Target, a bacterial nucleotidyltransferase domain-containing protein: MIPATGKTQVERVVRAFAEELVKRLGGQIYEVIWYGSTARGDAEEESDIDVAVICQSDDAKAEDFIWTIASEFGLEHDTFLDVRVISGERFYGEWGQLSYLAEDIQKEGIPIWKRSERATATN

Starting binder, a nanobody (VHH) numbered sequentially along its chain: EVQLQASGGGFVQPGGSLRLSCAASGYTDSLHIVGWFRQAPGKEREFVSAITLTDSGKTYYADSVKGRFTISRDNSKNTVYLQMNSLRAEDTATYYCAPIPGRQSLRQLIRSPYWGQGTQVTVSS

Predicted starting complex, target first:
Amino acid sequence: MIPATGKTQVERVVRAFAEELVKRLGGQIYEVIWYGSTARGDAEEESDIDVAVICQSDDAKAEDFIWTIASEFGLEHDTFLDVRVISGERFYGEWGQLSYLAEDIQKEGIPIWKRSERATATN
Amino acid sequence: EVQLQASGGGFVQPGGSLRLSCAASGYTDSLHIVGWFRQAPGKEREFVSAITLTDSGKTYYADSVKGRFTISRDNSKNTVYLQMNSLRAEDTATYYCAPIPGRQSLRQLIRSPYWGQGTQVTVSS
Repeated sequence: MIPATGKTQVERVVRAFAEELVKRLGGQIYEVIWYGSTARGDAEEESDIDVAVICQSDDAKAEDFIWTIASEFGLEHDTFLDVRVISGERFYGEWGQLSYLAEDIQKEGIPIWKRSERATATN
Repeated sequence: EVQLQASGGGFVQPGGSLRLSCAASGYTDSLHIVGWFRQAPGKEREFVSAITLTDSGKTYYADSVKGRFTISRDNSKNTVYLQMNSLRAEDTATYYCAPIPGRQSLRQLIRSPYWGQGTQVTVSS
């Protein structure tokens, strides 16, 4: 089943993916954001579902682990996820504000899950 | 680099069985998921089955093969198997095994031009 054109069903899939990420990675996951053509509502039926995962680290080990989870989830739920892994330092910093990708995610993305503010306390 | 080699195809009558092998060699550190794919003439390549090579050993199947095909692995020989039972004419295809990389959607992988040779399975009376 490829649910790329039904926004309600796609949102349900992305929420289930976010739950799986948090189940496996806990506090390392800061935010999960659904974006791109499926979030805008202009996707073709075979479009990938674009998901940004904002997390503690975006080094190679973190990317490999999160992508392995995404691939397993996609196989298990018969869906296609295109995941972008971005550290919180980069996403919330100035470099995150300058890229076309970050702009697309921040301005057009639909927040799906966000870590409690206790872990992100400010001065 | 990891190299995956599919083998074991052949001719079989409807209702028959075949077992395909996918042998891994070379550098396997990043080989986390192995998938079987197939392509019939004039059709797009499609996903058949996958197995994780991690502790979990989870298996996945396309709906069209569930209950008929079984994927498994032999850790001592770095080999993945696809046992195909109750074969139908619609299963006739070239079968390929490939790593499922984490940084690429399955749909992007299926449409890639970089597939090696496969092993032919022909189901015919």

The site on the target combined a helical surface (D64, W67, T68, S71, E72, L75, E76), strand residues (F80, L81, D82) and an acidic loop (E46, S47, D48). The nanobody's CDR1, CDR2 and framework residues F47 and Y60 met the helical surface, while CDR3 reached across to the strand and loop. All structures and outcomes here came from computational prediction, with nothing measured in the laboratory.

## Round 1: T52K and R107K

T52 in CDR2 lay against target E72. R107 in CDR3 touched target E46 and F80 and hydrogen-bonded to the E46 backbone. With lysine at both positions, predicted binding was reduced, and the starting nanobody remained the working design. The variant could not be placed reliably, leaving it unclear which lysine was responsible.

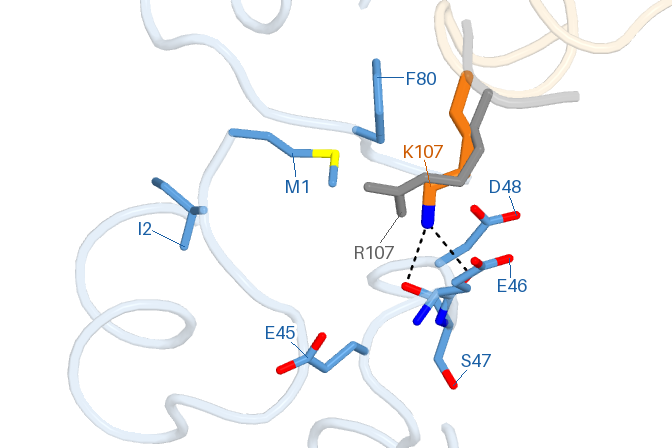
R107K near target E46, S47, D48 and F80, with the old side chain gray, the new one orange and target residues blue. Dashes in these pictures mark polar contacts in a single prediction; some don't hold up in repeat predictions, and the text doesn't count them.

## Round 2: R107Q and R111V

Both CDR3 arginines engaged target E46, R107 through its backbone and R111 through a salt bridge. Replacing them was predicted to be neutral, and the mutations were not kept. Neither Q107 nor V111 held a consistent contact, which suggested that the arginines contributed less than their polar interactions implied.

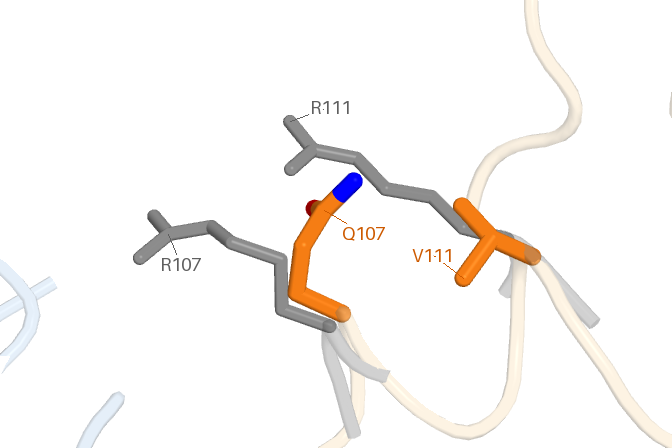
R107Q and R111V, with the old binder laid onto the new pose and no target residue close enough to draw.

## Round 3: S105R and L106I

In CDR3, S105 hydrogen-bonded to target D48 and L106 rested on target F80. Predicted binding was essentially unchanged, so the working design stood. R105 formed a salt bridge with D48 and touched F80, while I106 shifted to target L75, which binder I100 no longer contacted. The gains and losses may have cancelled.

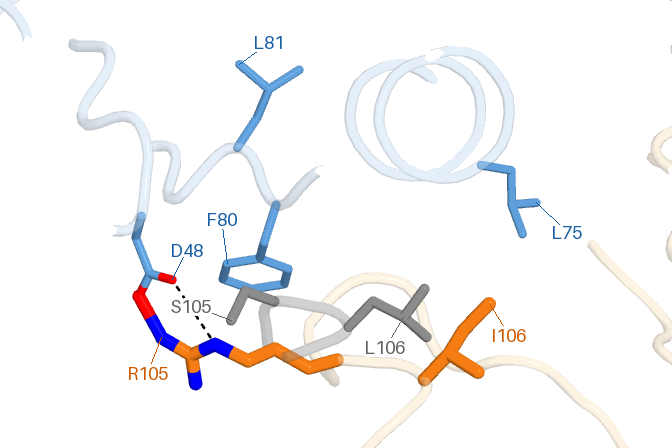
S105R and L106I with target D48, L75, F80 and L81.

## Round 4: R103S and S105K

R103 in CDR3 lay against target W67 and formed a salt bridge with target E63, and S105 supplied the hydrogen bond to target D48. The double mutant was less likely to bind, by the model, and was dropped. No dependable pose emerged. Since position 105 had accepted a positive charge in round 3, losing the long arginine beside W67 was a plausible cause.

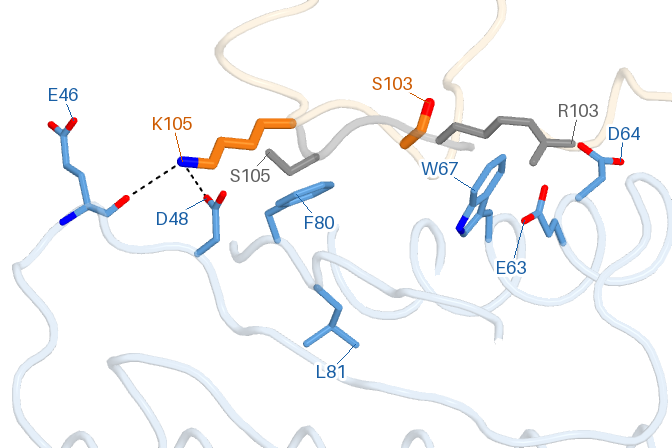
R103S and S105K near target D48, E63, W67 and F80.

## Round 5: I100E and R111Y

These CDR3 mutations replaced an isoleucine touching target L75 and the arginine paired with target E46. Predicted affinity decreased sharply, and neither was retained. The binding geometry was uncertain, but glutamate would put a charge beside a hydrophobic residue on an already acidic surface. That seemed the likelier problem, although the bulky tyrosine could also have contributed.

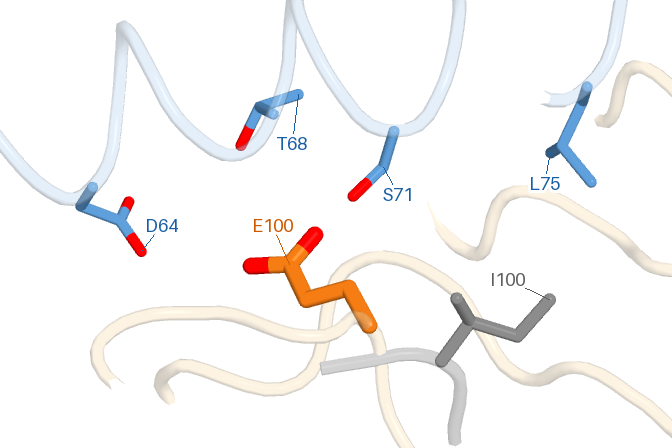
I100E near target D64, T68, S71 and L75.

## Round 6: G102Q and R103N

G102 in CDR3 only grazed target W67 and S71, while its neighbour R103 contacted target E63 and W67. The pair was predicted to be strongly deleterious and was discarded. The model found no convincing placement. A side chain at 102 may have crowded the helix or restricted the loop's backbone, and asparagine lacked arginine's reach and charge.

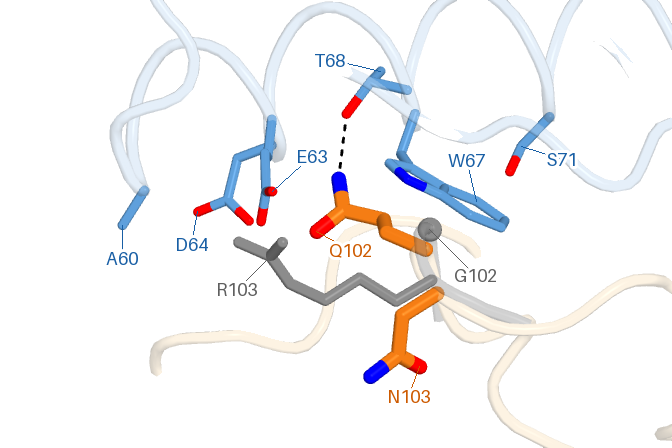
G102Q and R103N near target E63, D64, W67 and S71.

## Round 7: I100L and L106F

I100 and L106 were CDR3's hydrophobic contacts with target L75 and F80, respectively. The swaps left predicted binding about where it had been and were not adopted. L100 and F106 kept the same partners, binder S105 gained contact with target D82, and binder K58 moved away from the like-charged target R24. Both mutated positions appeared to tolerate some variation in hydrophobic shape.

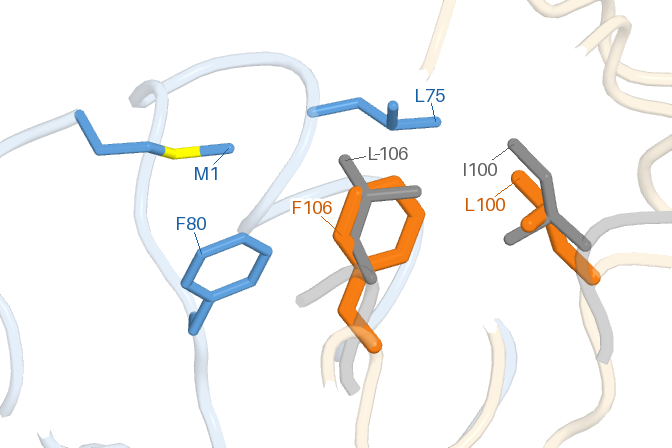
I100L and L106F with target M1, L75 and F80.

## Round 8: G102Y and R107H

Aromatic rings replaced G102, which sat at the edge of target W67 and S71, and R107, which contacted target E46 and F80. Predicted affinity decreased, and the working design stayed as it was. The new contacts could not be established. Because glutamine had been tolerated at 107, suspicion fell more on filling the glycine position, as in round 6.

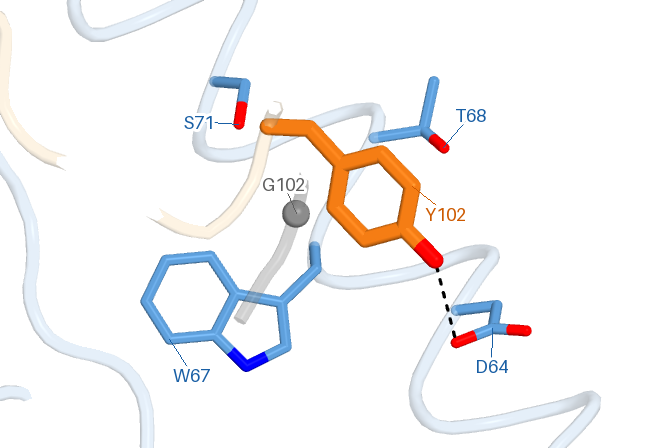
G102Y near target D64, W67, T68 and S71.

## Round 9: Q104R and I110V

Neither Q104 nor I110, both in CDR3, had a lasting contact with the target. The mutations were predicted to be neutral and were left behind. R104 merely brushed target W67 and V110 remained out of contact, although binder L106 picked up target L75. Neither new side chain seemed to engage enough surface to matter.

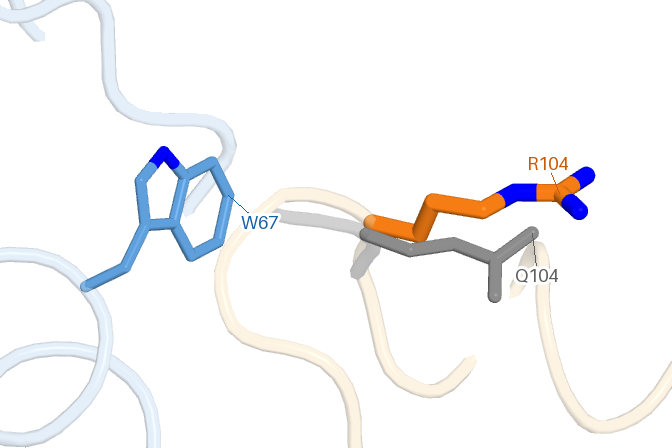
Q104R beside target W67.

## Round 10: I33S and L106F

I33 in CDR1 sat against target S71 and L75, and L106 against target F80. By the model, this variant was much less likely to bind, and it was set aside without a reliable pose. L106F had been tolerated in round 7, which pointed toward I33S. A small, polar serine would probably leave the helix poorly covered.

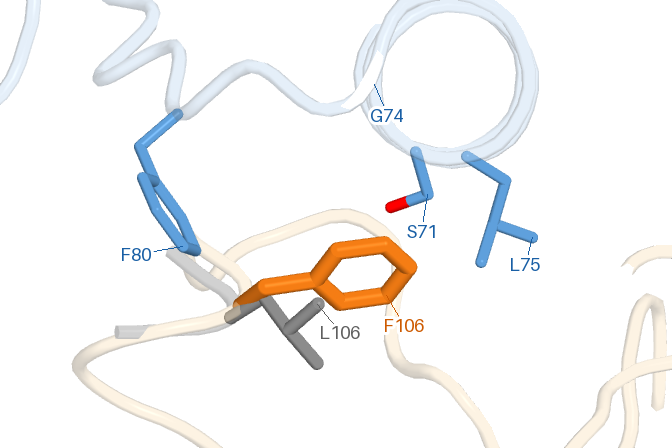
L106F near target S71, G74, L75 and F80.

## Round 11: T52R and P101D

T52 contacted target E72, while P101 in CDR3 made only a glancing contact with target S71. Together the mutations were predicted to be deleterious and were not carried forward. The pose was too uncertain to interpret. As in round 1, a long basic residue at 52 brought no evident benefit despite the nearby glutamate, perhaps for lack of room.

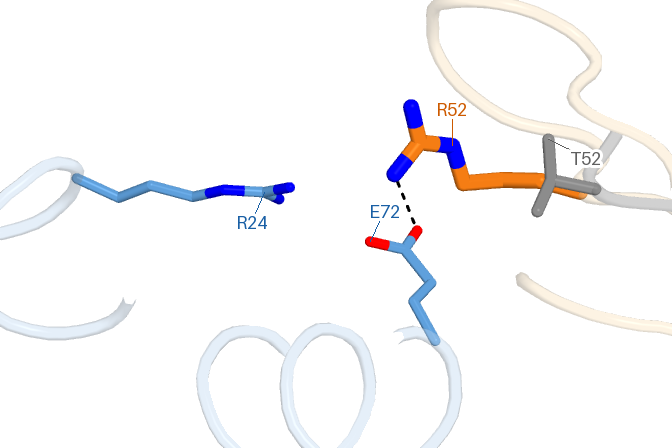
T52R near target R24 and E72.

## Round 12: K58Y and L106I

K58 in CDR2 lay close to the similarly charged target R24, and L106 touched target F80. Predicted binding was greatly reduced, so the working design was retained. No trustworthy complex was obtained. The tolerance of L106I in round 3 made K58Y the stronger suspect, but the starting contacts did not explain why removing an apparent repulsion would cost so much.

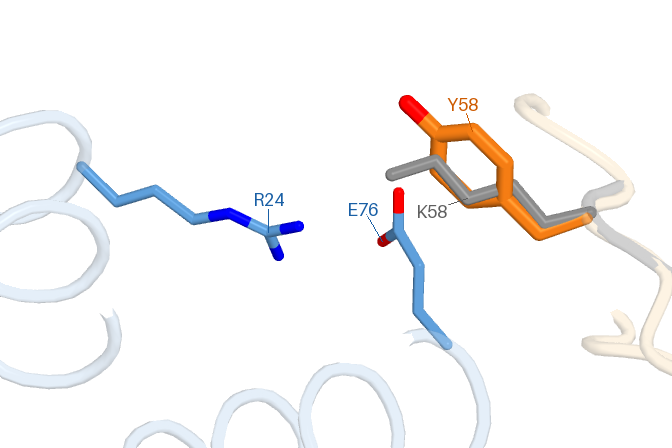
K58Y near target R24 and E76, with the variant laid onto the earlier design's pose.

## Round 13: A50L and S105K

A50 in CDR2 fitted against target L75, and S105 hydrogen-bonded to target D48. Predicted affinity decreased and the pair was dropped. The model could not settle on a pose. Leucine may have been too large for the alanine's space, although S105K had now appeared in two setbacks and could not be cleared.

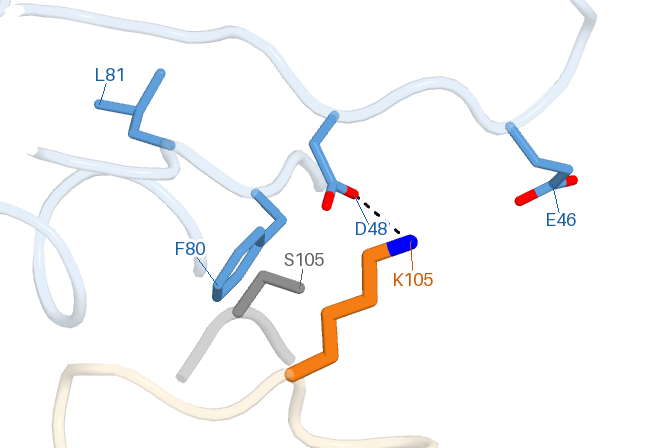
S105K near target E46, D48, F80 and L81.

## Round 14: Q108L and R111L

In CDR3, Q108 lightly touched target D48 and D82, and R111 formed its salt bridge with target E46. With two leucines, the nanobody was less likely to bind, by the model, and neither was kept. Its placement was unresolved. Losing R111 had been tolerated in round 2, so a nonpolar residue facing the aspartates from position 108 was the more plausible liability.

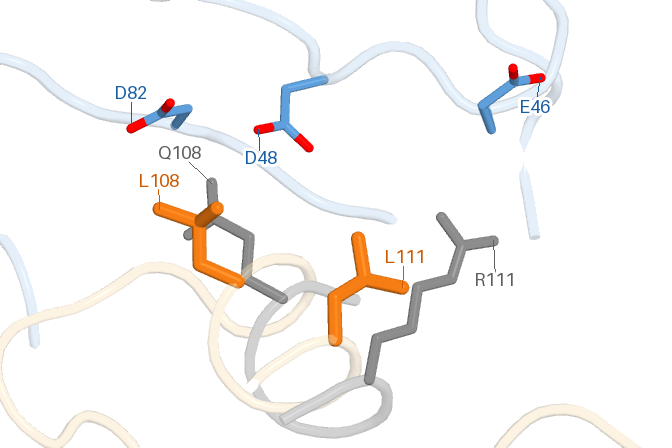
Q108L and R111L near target E46, D48 and D82.

## Round 15: T54D and R107L

T54 in CDR2 had no persistent target contact, while R107 touched target F80 and hydrogen-bonded to the backbone of target E46. Predicted binding was greatly improved, and this variant became the working design.

L107 nestled against target S47, D48 and F80. Binder Q108 gained a hydrogen bond to target D82, binder S105 also contacted D82, and binder K58 moved clear of target R24. D54 sat near the like-charged target E72, which offered no obvious advantage. Leucine may have covered F80 better and seated CDR3 against the strand, but the two mutations were never tested separately.

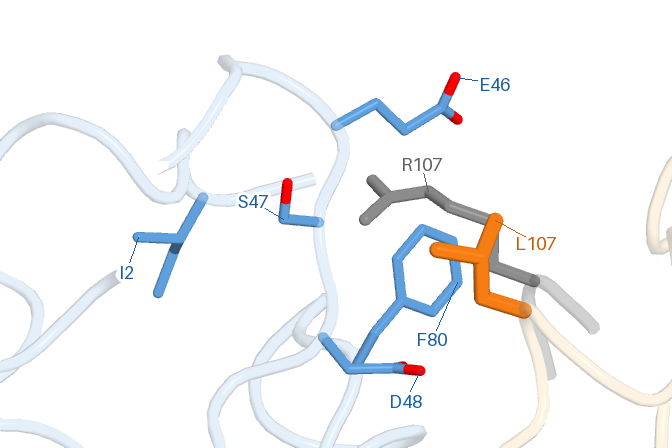
R107L with target I2, E46, S47, D48 and F80.

## Round 16: P101D and I110L

In the new working design, P101 rested against target W67, T68 and S71, while I110 still lacked a stable contact. Predicted affinity increased, and both mutations were carried forward.

L110 reached target F80, whereas D101 only skimmed the helix. Binder H32 gained a hydrogen bond to target D64, and the backbone of binder G102 gained one to target S71. In exchange, binder K58 lost a salt bridge to target E76, and binder R103 lost its contacts with target E63 and the A60 backbone. Releasing the proline may have let CDR3 adjust while leucine added hydrophobic cover. P101D had also featured in the round 11 setback, so either its effect depended on context or its partner mutations drove the outcomes.

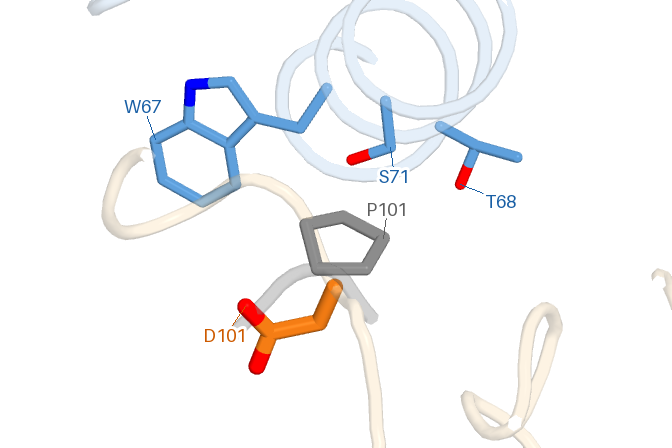
P101D beside target W67, T68 and S71.

## The resulting design and the target's preferences

The best design overall carried T54D, P101D, R107L and I110L: EVQLQASGGGFVQPGGSLRLSCAASGYTDSLHIVGWFRQAPGKEREFVSAITLDDSGKTYYADSVKGRFTISRDNSKNTVYLQMNSLRAEDTATYYCAPIDGRQSLLQLLRSPYWGQGTQVTVSS

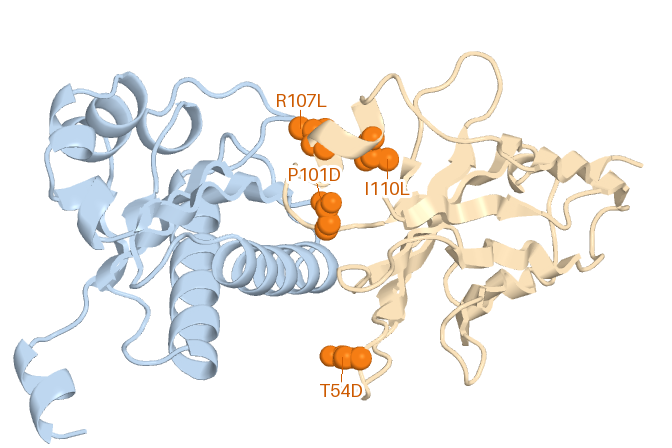
The whole final complex, with the target pale blue, the binder pale orange and side chains that differ from the start as orange spheres.

By the model, it was far more likely to bind than the starting nanobody, though confidence in its interface was moderate. All mutations came in pairs, so preferences at single positions remained inferences.

The predictions favored hydrophobic cover for two patches on this acidic site. Target F80 was met by binder leucines 106, 107 and 110, with some latitude in shape at 106. Target L75 was met by binder F47, Y60 and the small A50, with the hydrophobic I33 beside target S71. Around these patches, the favored binder kept hydrogen-bonding side chains at H32, S105 and Q108 for target D64, D48 and D82. It also kept a compact T52 against target E72, a glycine at 102 and the long R103 against target W67.

Extra positive charge brought no predicted gain, and the salt bridge from binder R111 to target E46 appeared dispensable. The predictions argued against long basic residues at binder position 52, added bulk at 50 or 102, serine at 33, glutamate at 100, shortening R103, tyrosine at 58, and a nonpolar residue at 108 facing the target's aspartates.